# Recognition of a methylamine utilization protein by a nanobody

The target was a methylamine utilization protein from Gammaproteobacteria, or possibly one domain of it. Its site consisted mostly of loops rich in aromatic and aliphatic residues, with an aspartate among them and several glutamates on adjoining strands. The binder was a 123-residue nanobody. Nothing was measured: all structures and outcomes came from computational prediction.

Target sequence: MLSKKSVVAGLVMMFVLTNASAADHTIMQNSKSFKLAGSQIEEMTIKAGDTIHFKNEDPFFHNIFSLSDLKTFDLGSYPAGESKAVVFDAAGEVEVECAIHPQMYLLLTVE

Starting nanobody: QVQLVESGGGLVQAGGSLRLSCAASGRTSDIGYLGWFRQAPGKERESVAAIILLFDDTHYADSVKGRFTISRDNSKNTVYLQMNSLKPEDTAVYYCAAITPQLHPFRLRHAYWGQGTQVTVSS

Computed backbone of the complex, before any changes:
């Protein structure tokens, strides 16, 4: 009598680490507002590892800061035509604001 | 649950100086931003100066840069605005504001406002 051996094929779940290319985004600071491609925004979704360039398009100083625990920073005040860049490496939410114009608000969702 | 009380306003001649104070009380441990705003009759409220408390970073509106200085007490919940070389166009009600972070999913920040203090600059 041949014994039937049940071969349980173990599924080796290979975790594929996808290395998505980091993207660069440009957000304009214009008319005391955050704008993406000319449209005012108050929220935006990006991927972990992405960079945002905040460009001052107003004829006065702007700032970029965040008090969020996920990413806390203050990039100082900068004049018209200057840009500041921030890399967002961790998934979660980051609130970004201008210290000079606190009506300026952007919620970043990092995936 | 933050209360702000401004003081130090008054009447001053052009070229003079005033020092404003803003005392924060209540649940002050979460305050991350303290700032000064002003509103002249018939105008929108405008930013004057701010401190980001975690960094002690200061920021100024272009119209006051080099004339006004924002600072805070080492006891930490009082901020000052030293106003030098005052001009008639600085005449306004000056407000203190405090900003605390909010947790998701409520994305709106709460700003707390004082009642204001009048500054009048005569020529």
């Amino acid at each position: 009598m041949l014994s039937k051996k049940s071969v349980v094929a173990g599924l080796v779940m290979m975790f594929v680490l996808t290395n998505a290319s980091a993207a660069d985004h440009t957000i304009m600071q214009n008319s005391k507002s955050f704008k993406l491609a000319g449209s005012q925004i108050e929220e935006m979704t990006i991927k972990a590892g992405d960079t945002i360039h905040f460009k001052n398009e107003d004829p006065f100083f702007h700032n970029i800061f965040s008090l969020s625990d996920l990413k806390t920073f203050d990039l100082g005040s900068y004049p018209a035509g200057e840009s500041k860049a921030v890399v967002f490496d961790a998934a979660g939410e980051v609130e970004v604001e201008c210290a000079i114009h606190p009506q300026m608000y952007l919620l970043l969702t990092v995936e | 649950q933050v209360q702000l009380v401004e003081s130090g306003g008054g009447l001053v001649q052009a070229g003079g100086s005033l020092r404003l104070s803003c005392a924060a009380s209540g649940r002050t441990s979460d305050i991350g931003y303290l700032g000064w705003f002003r509103q002249a009759p018939g105008k929108e409220r405008e930013s004057v100066a701010a401190i980001i408390l975690l960094f002690d970073d200061t920021h100024y509106a272009d119209s006051v840069k080099g004339r006004f200085t924002i600072s805070r007490d080492n006891s930490k919940n009082t901020v000052y605005l030293q106003m030098n070389s005052l001009k008639p166009e600085d005449t306004a009600v000056y407000y203190c504001a405090a900003i605390t972070p909010q947790l998701h999913p409520f994305r709106l920040r709460h700003a707390y406002w004082g009642q204001g203090t009048q500054v009048t600059v005569s020529s």

Numbering ran sequentially along each chain, not by an antibody scheme. Each candidate was made from, and compared with, the best design so far, called the working design.

## G32->S and A50->G

Binder G32 in CDR1 grazed target L67, and A50 in CDR2 grazed target A99. With both mutated, the modelled interface deteriorated greatly. The nanobody could no longer be placed reliably, and neither faint contact explained so large an effect.

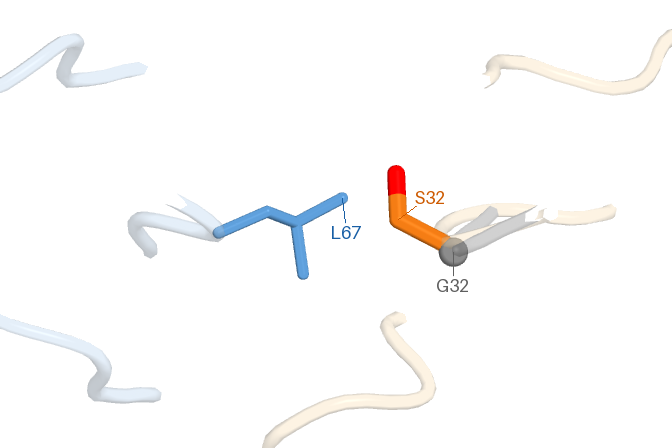
G32->S near target L67, overlaid on the earlier pose, with the old residue gray, the new one orange and the target blue. Here and below, any dashes link polar atoms that lie close in one sampled model; the text follows the consensus of the predictions, so the two can differ.

## R107->L

Leucine replaced CDR3 R107, which had only brushed target E95. This candidate was expected to be a much weaker binder. L107 found no lasting partner, the nanobody shifted, and framework S47 and D62 lost their hydrogen bonds to the backbone of target I100 and F61. The arginine's charge may have helped orient the nanobody toward the acidic strands.

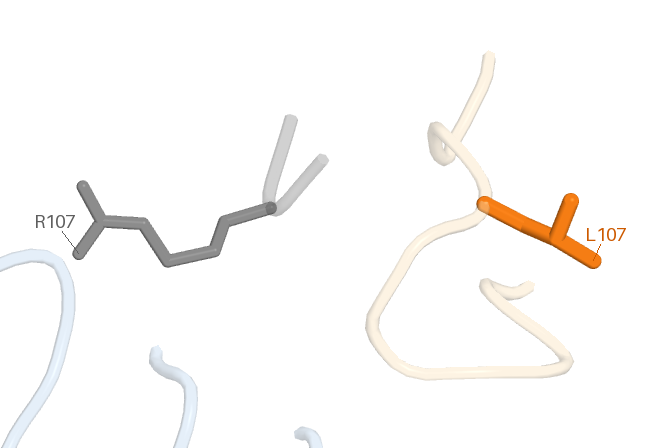
R107->L, with the earlier binder overlaid on the new pose and no target residue near enough to draw.

## I52->M

CDR2 I52, which rested against target F65, became methionine. The modelled interface deteriorated. M52 kept that contact and reached target D74, but binder L54 left target T72, suggesting that the longer side chain disturbed its own loop.

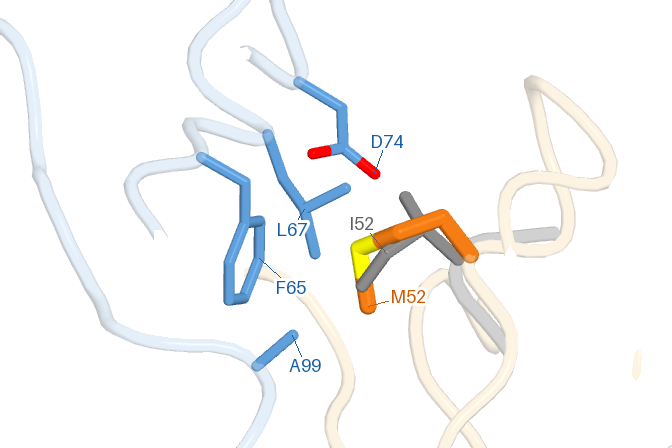
I52->M among target F65, L67, D74 and A99.

## Y33->F and I52->D

Binder Y33 in CDR1 lay against target A99 and hydrogen-bonded to its backbone, while I52 touched target F65. Changing both gave what was expected to be a far weaker binder, with no dependable pose. Losing the hydroxyl or putting a carboxylate beside a phenyl ring could each have been costly.

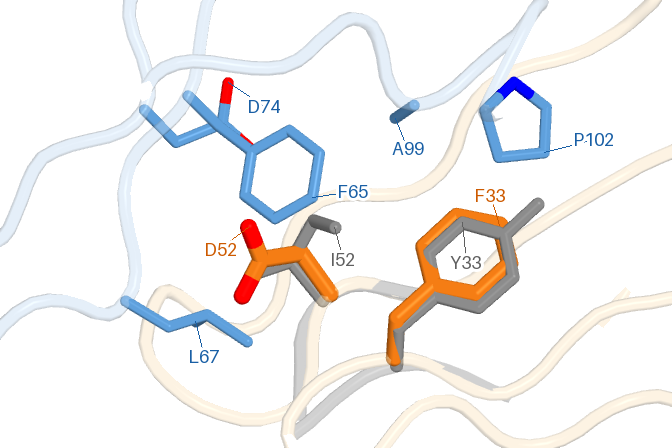
Y33->F and I52->D on the earlier pose, near target F65, D74 and A99.

## G32->L

Leucine took the place of binder G32, at the fringe of target L67. The modelled interface deteriorated sharply, leaving the nanobody's placement uncertain. CDR1 may have needed glycine's small size or backbone freedom.

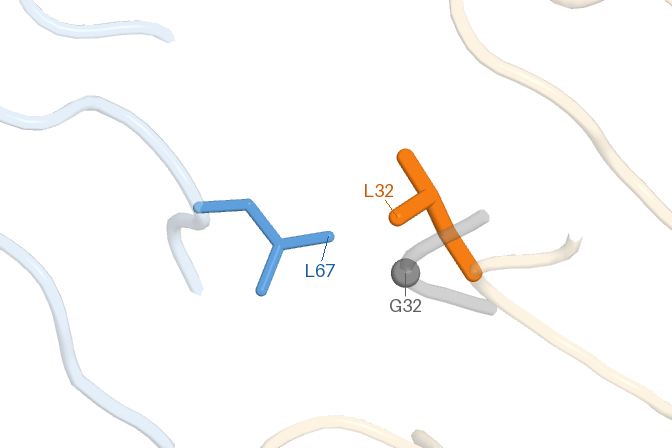
G32->L beside target L67.

## L54->N and D57->F

In CDR2, L54 contacted target T72, and D57 sat against the like-charged target D74. The double mutant was expected to be a weaker binder. F57 lay against target D74, but N54 only skimmed target L67 and T72. The pose moved, and binder D62 lost its hydrogen bond to target F61. Poorer packing may have outweighed any relief of repulsion.

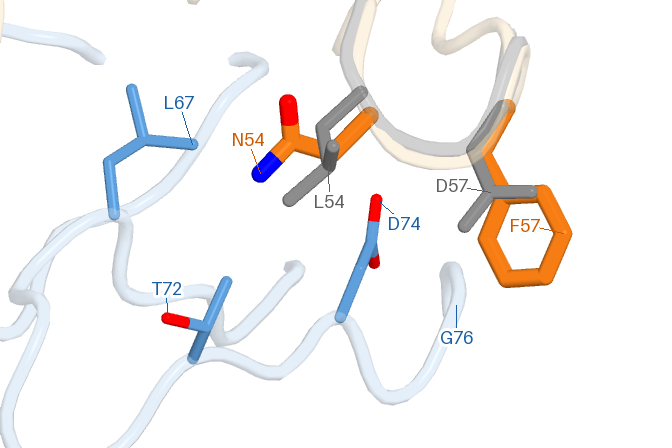
L54->N and D57->F with target L67, T72, D74 and G76.

## H59->K and R109->G

CDR2 H59 hydrogen-bonded to target D74 and S77 and touched N63, G76 and A99, while CDR3 R109 formed a salt bridge with target E97. Replacing both made the modelled interface deteriorate severely, and no reliable pose emerged. Glycine could not keep the salt bridge, and lysine probably imitated the histidine ring poorly, but their effects were not separated.

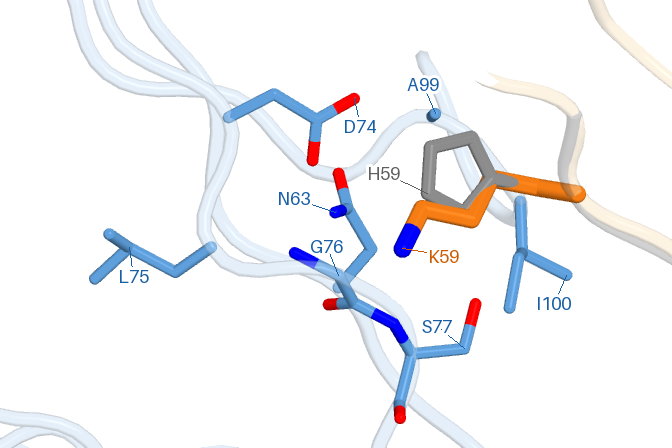
H59->K on the earlier pose, near target N63, D74, S77 and A99.

## H104->N

CDR3 H104, which had no persistent target partner, became asparagine. The modelled interface was about as good as before. N104 grazed target E93, while binder Y33 and L103 gained contacts with target P102 and E95, respectively. These additions evidently counted for little, and the mutation was not kept.

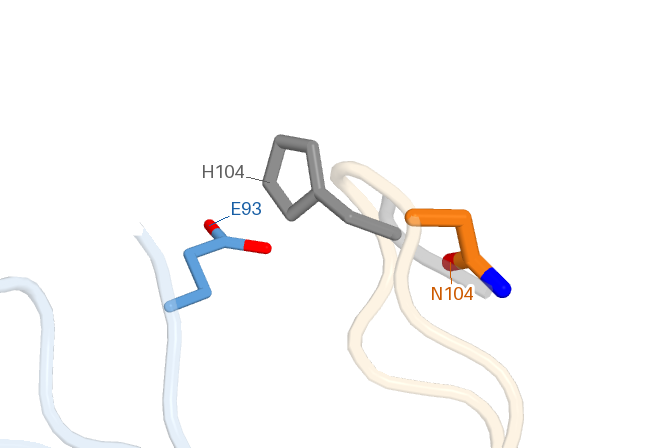
H104->N near target E93.

## I52->Y

Tyrosine replaced binder I52 against target F65. A much weaker binder was expected, and its orientation was unresolved. Although aromatic rings often pair well, this space was probably too tight for one.

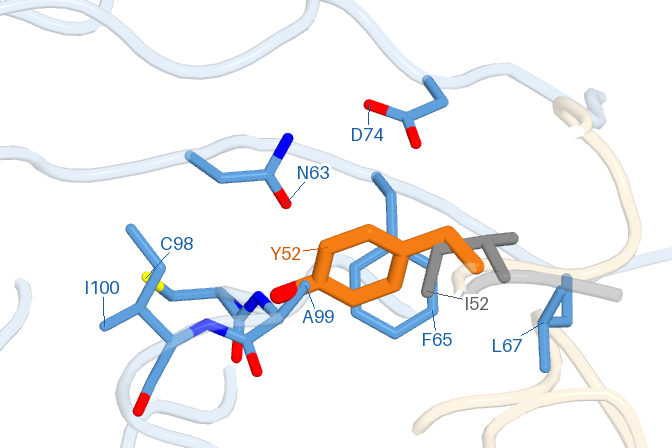
I52->Y on the earlier pose, near target F65, L67, D74 and A99.

## L54->N and P101->F

This candidate altered binder L54, which touched target T72, and CDR3 P101, which touched target L67. The modelled interface deteriorated greatly and had no trustworthy pose. Asparagine removed a nonpolar surface and losing proline may have loosened CDR3, so either could have contributed.

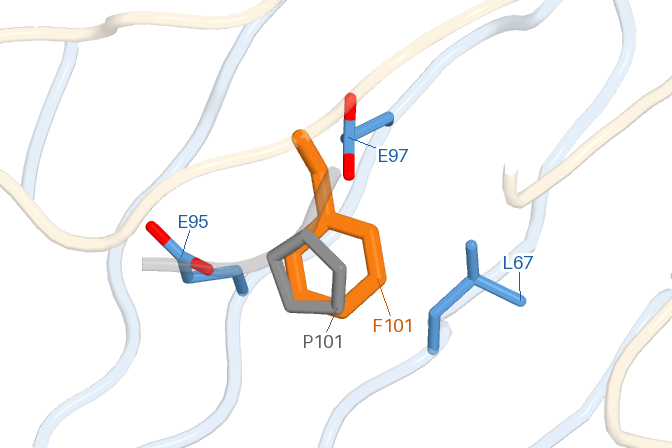
P101->F with target L67, E95 and E97.

## L54->Y

Binder L54, lying against target T72, became tyrosine. The result was expected to be a far weaker binder and could not be positioned with confidence. The rigid ring may have fitted poorly where leucine had sat.

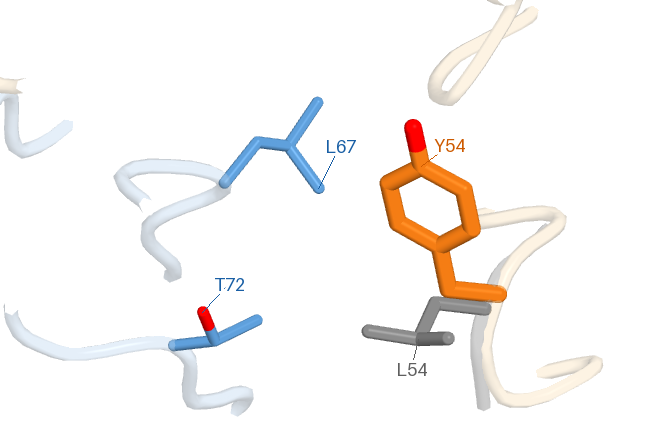
L54->Y on the earlier pose, beside target L67 and T72.

## H59->Y and R109->Y

Tyrosines replaced binder H59, the hydrogen-bond partner of target D74 and S77, and R109, the salt-bridge partner of target E97. The modelled interface deteriorated. Y59 hydrogen-bonded to target N63, D74 and the G76 backbone, while Y109 bonded to the backbone of target P102 and Q103 and touched Y105. However, the salt bridge vanished, and binder D62 let go of target F60 and F61. The new contacts apparently did not repay those losses.

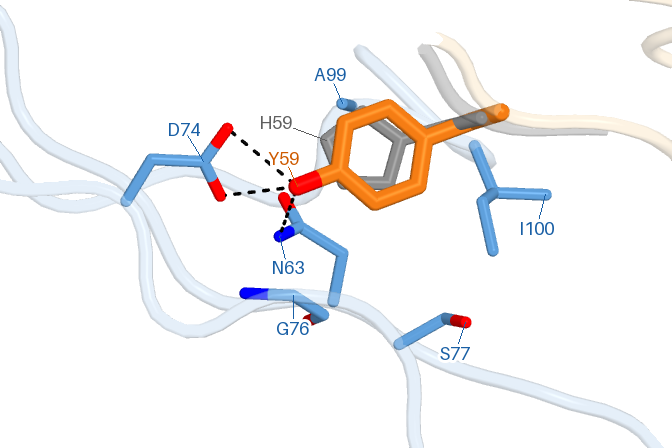
H59->Y among target N63, D74, G76, S77, A99 and I100.

## I52->Q

Binder I52, the neighbor of target F65, was exchanged for glutamine. The modelled interface deteriorated steeply, with no convincing pose. Methionine, of similar length, had cost less, which suggested that the polar amide was unsuited to this spot.

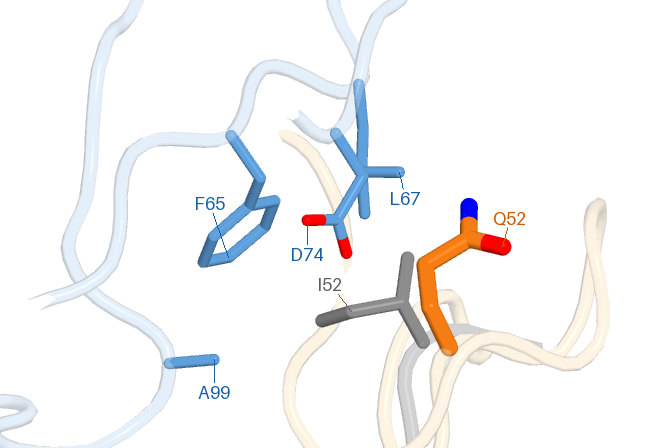
I52->Q with target F65, L67, D74 and A99.

## G32->E and F55->M

Binder G32 scarcely reached target L67, whereas CDR2 F55 spread across target T72, F73 and D74. Together the mutations were expected to give a much weaker binder. In a shifted pose, E32 pressed against target L67 and M55 retained target F73 and D74, but neither M55 nor L54 held target T72. Crowding in CDR1 or loss of the broad ring may have displaced CDR2.

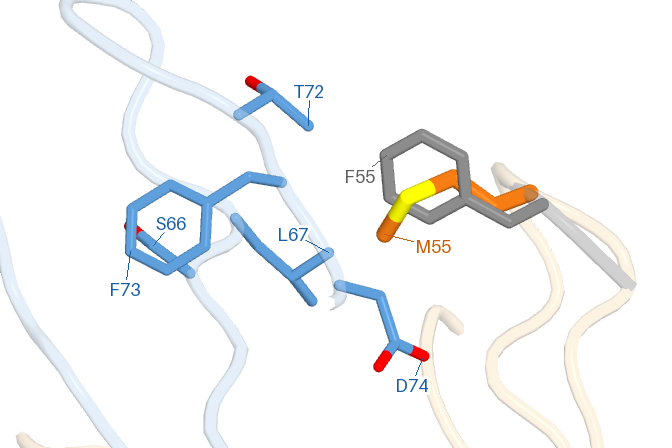
F55->M with target S66, L67, T72, F73 and D74.

## I52->A and F55->M

These mutations changed binder I52, on target F65, and F55, on target T72 through D74. The modelled interface deteriorated greatly, and no pose could be trusted. Trimming one hydrophobic side chain and making another more flexible probably spoiled the fit of CDR2.

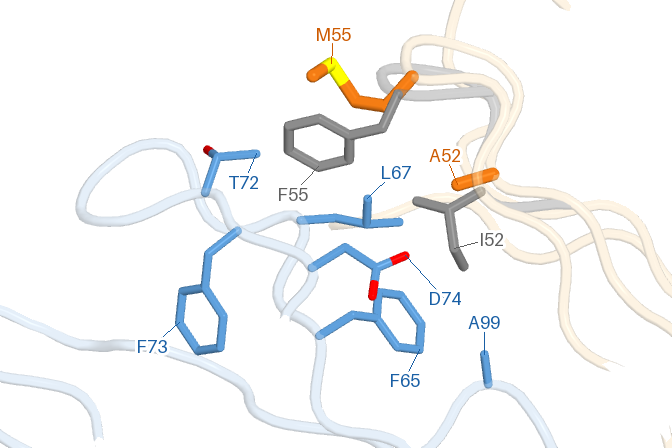
I52->A and F55->M on the earlier pose, near target F65, T72, F73 and D74.

## Y33->V

Valine replaced binder Y33, which touched target A99 and hydrogen-bonded to its backbone. The modelled interface improved, and this candidate succeeded the starting nanobody as the working design. V33 met target F65, and binder L54 gained contact with target L67. A better nonpolar fit seemed to more than offset the lost hydrogen bond.

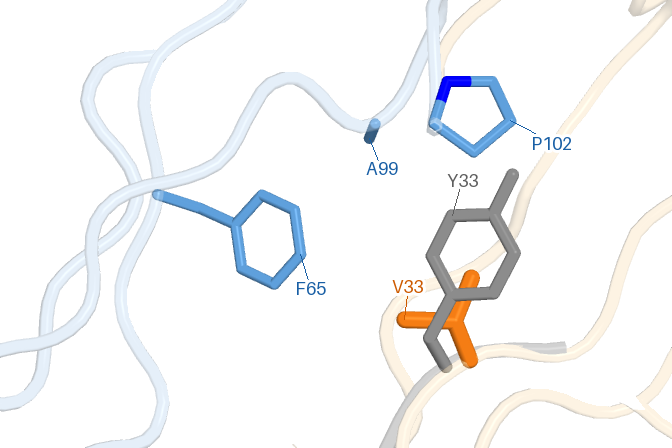
Y33->V with target F65, A99 and P102.

## G32->S

With V33 in place, binder G32, still in marginal contact with target L67, became serine. This candidate was expected to be a weaker binder and was dropped. S32 likewise only grazed target L67, which binder F55 now also touched. The contacts did not explain the loss; a backbone preference for glycine would fit every substitution tried here.

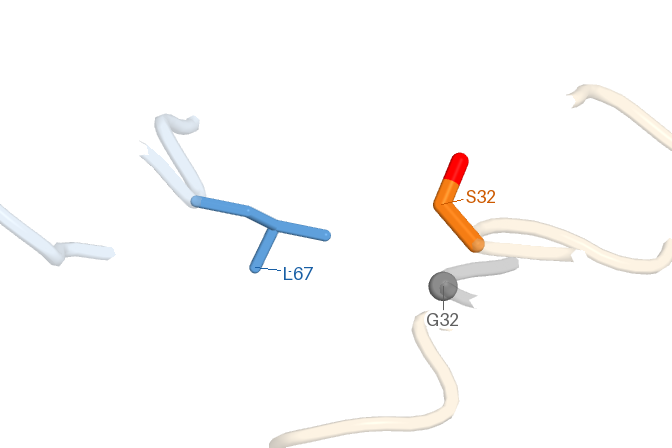
G32->S beside target L67.

## V33->R and D57->S

Binder V33 rested on target F65, and binder D57 still faced the negative charge of target D74. With both changed, the modelled interface improved, and the pair entered the working design. R33 hydrogen-bonded to the backbone of target A99, as tyrosine once had, and S57 hydrogen-bonded to target D74. Restoring one bond and trading a repulsion for another both plausibly helped, though neither mutation was tested alone.

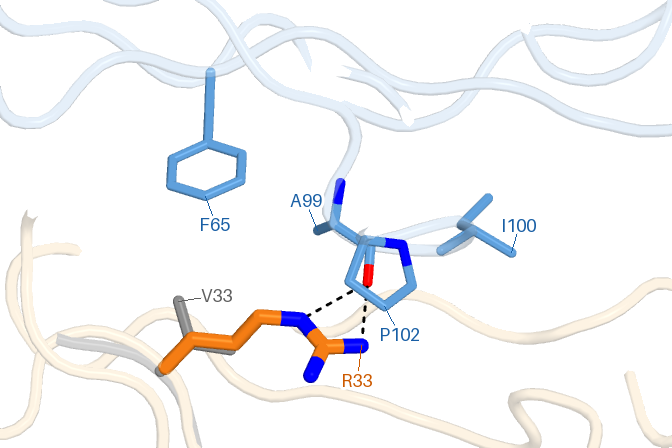
V33->R with target F65, A99, I100 and P102.

## H59->S

Serine replaced binder H59, which now touched target N63, G76, A99 and I100 and hydrogen-bonded to D74 and S77. A weaker binder was expected, so histidine stayed. S59 kept only the bond to target S77 and the contact with I100, probably being too short to span the surrounding loops.

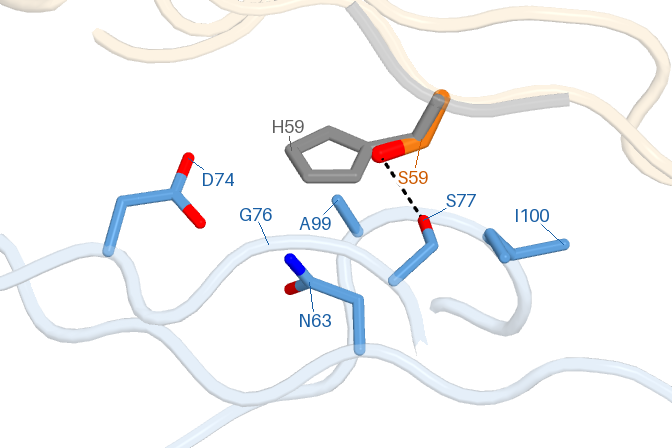
H59->S among target N63, D74, G76, S77, A99 and I100.

## The resulting design and the target's preferences

The best design carried Y33->R and D57->S. Its interface was predicted with confidence, and it was expected to be a much stronger binder than the starting nanobody.

Final nanobody: QVQLVESGGGLVQAGGSLRLSCAASGRTSDIGRLGWFRQAPGKERESVAAIILLFDSTHYADSVKGRFTISRDNSKNTVYLQMNSLKPEDTAVYYCAAITPQLHPFRLRHAYWGQGTQVTVSS

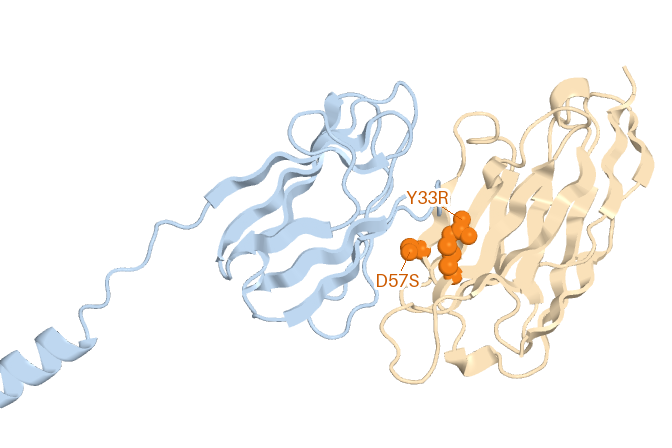
The final complex, with the target pale blue, the binder pale orange and the changed side chains, R33 and S57, as orange spheres.

The predictions favored a closely fitted hydrophobic CDR2: branched aliphatic I52 on target F65 and A99, L54 on target L67, and aromatic F55 across target T72, F73 and D74. Beside these, they favored hydrogen-bonding partners for target D74, namely a small neutral serine at 57 and a histidine at 59 that also reached target S77. Binder position 33 accepted varied chemistry, with valine on target F65 or, in the best design, arginine reaching the A99 backbone.

Around this center, the favored design paired cationic R109 with target E97, while binder Q102 and L103 hydrogen-bonded to target Y105 and E95. The framework took part too, with F37 on target P102, S47 bonded to the backbone of target I100, and D62 and K65 against target F61.

The predictions disfavored replacing binder G32, changing the shape or polarity of I52, placing tyrosine at 54, shortening H59, or exchanging R107 for leucine. Changes to F55, P101 and R109 also fared badly, though only in pairs of mutations. Extra contacts did not ensure a better modelled interface, and residues that hardly met the target were not necessarily free to change.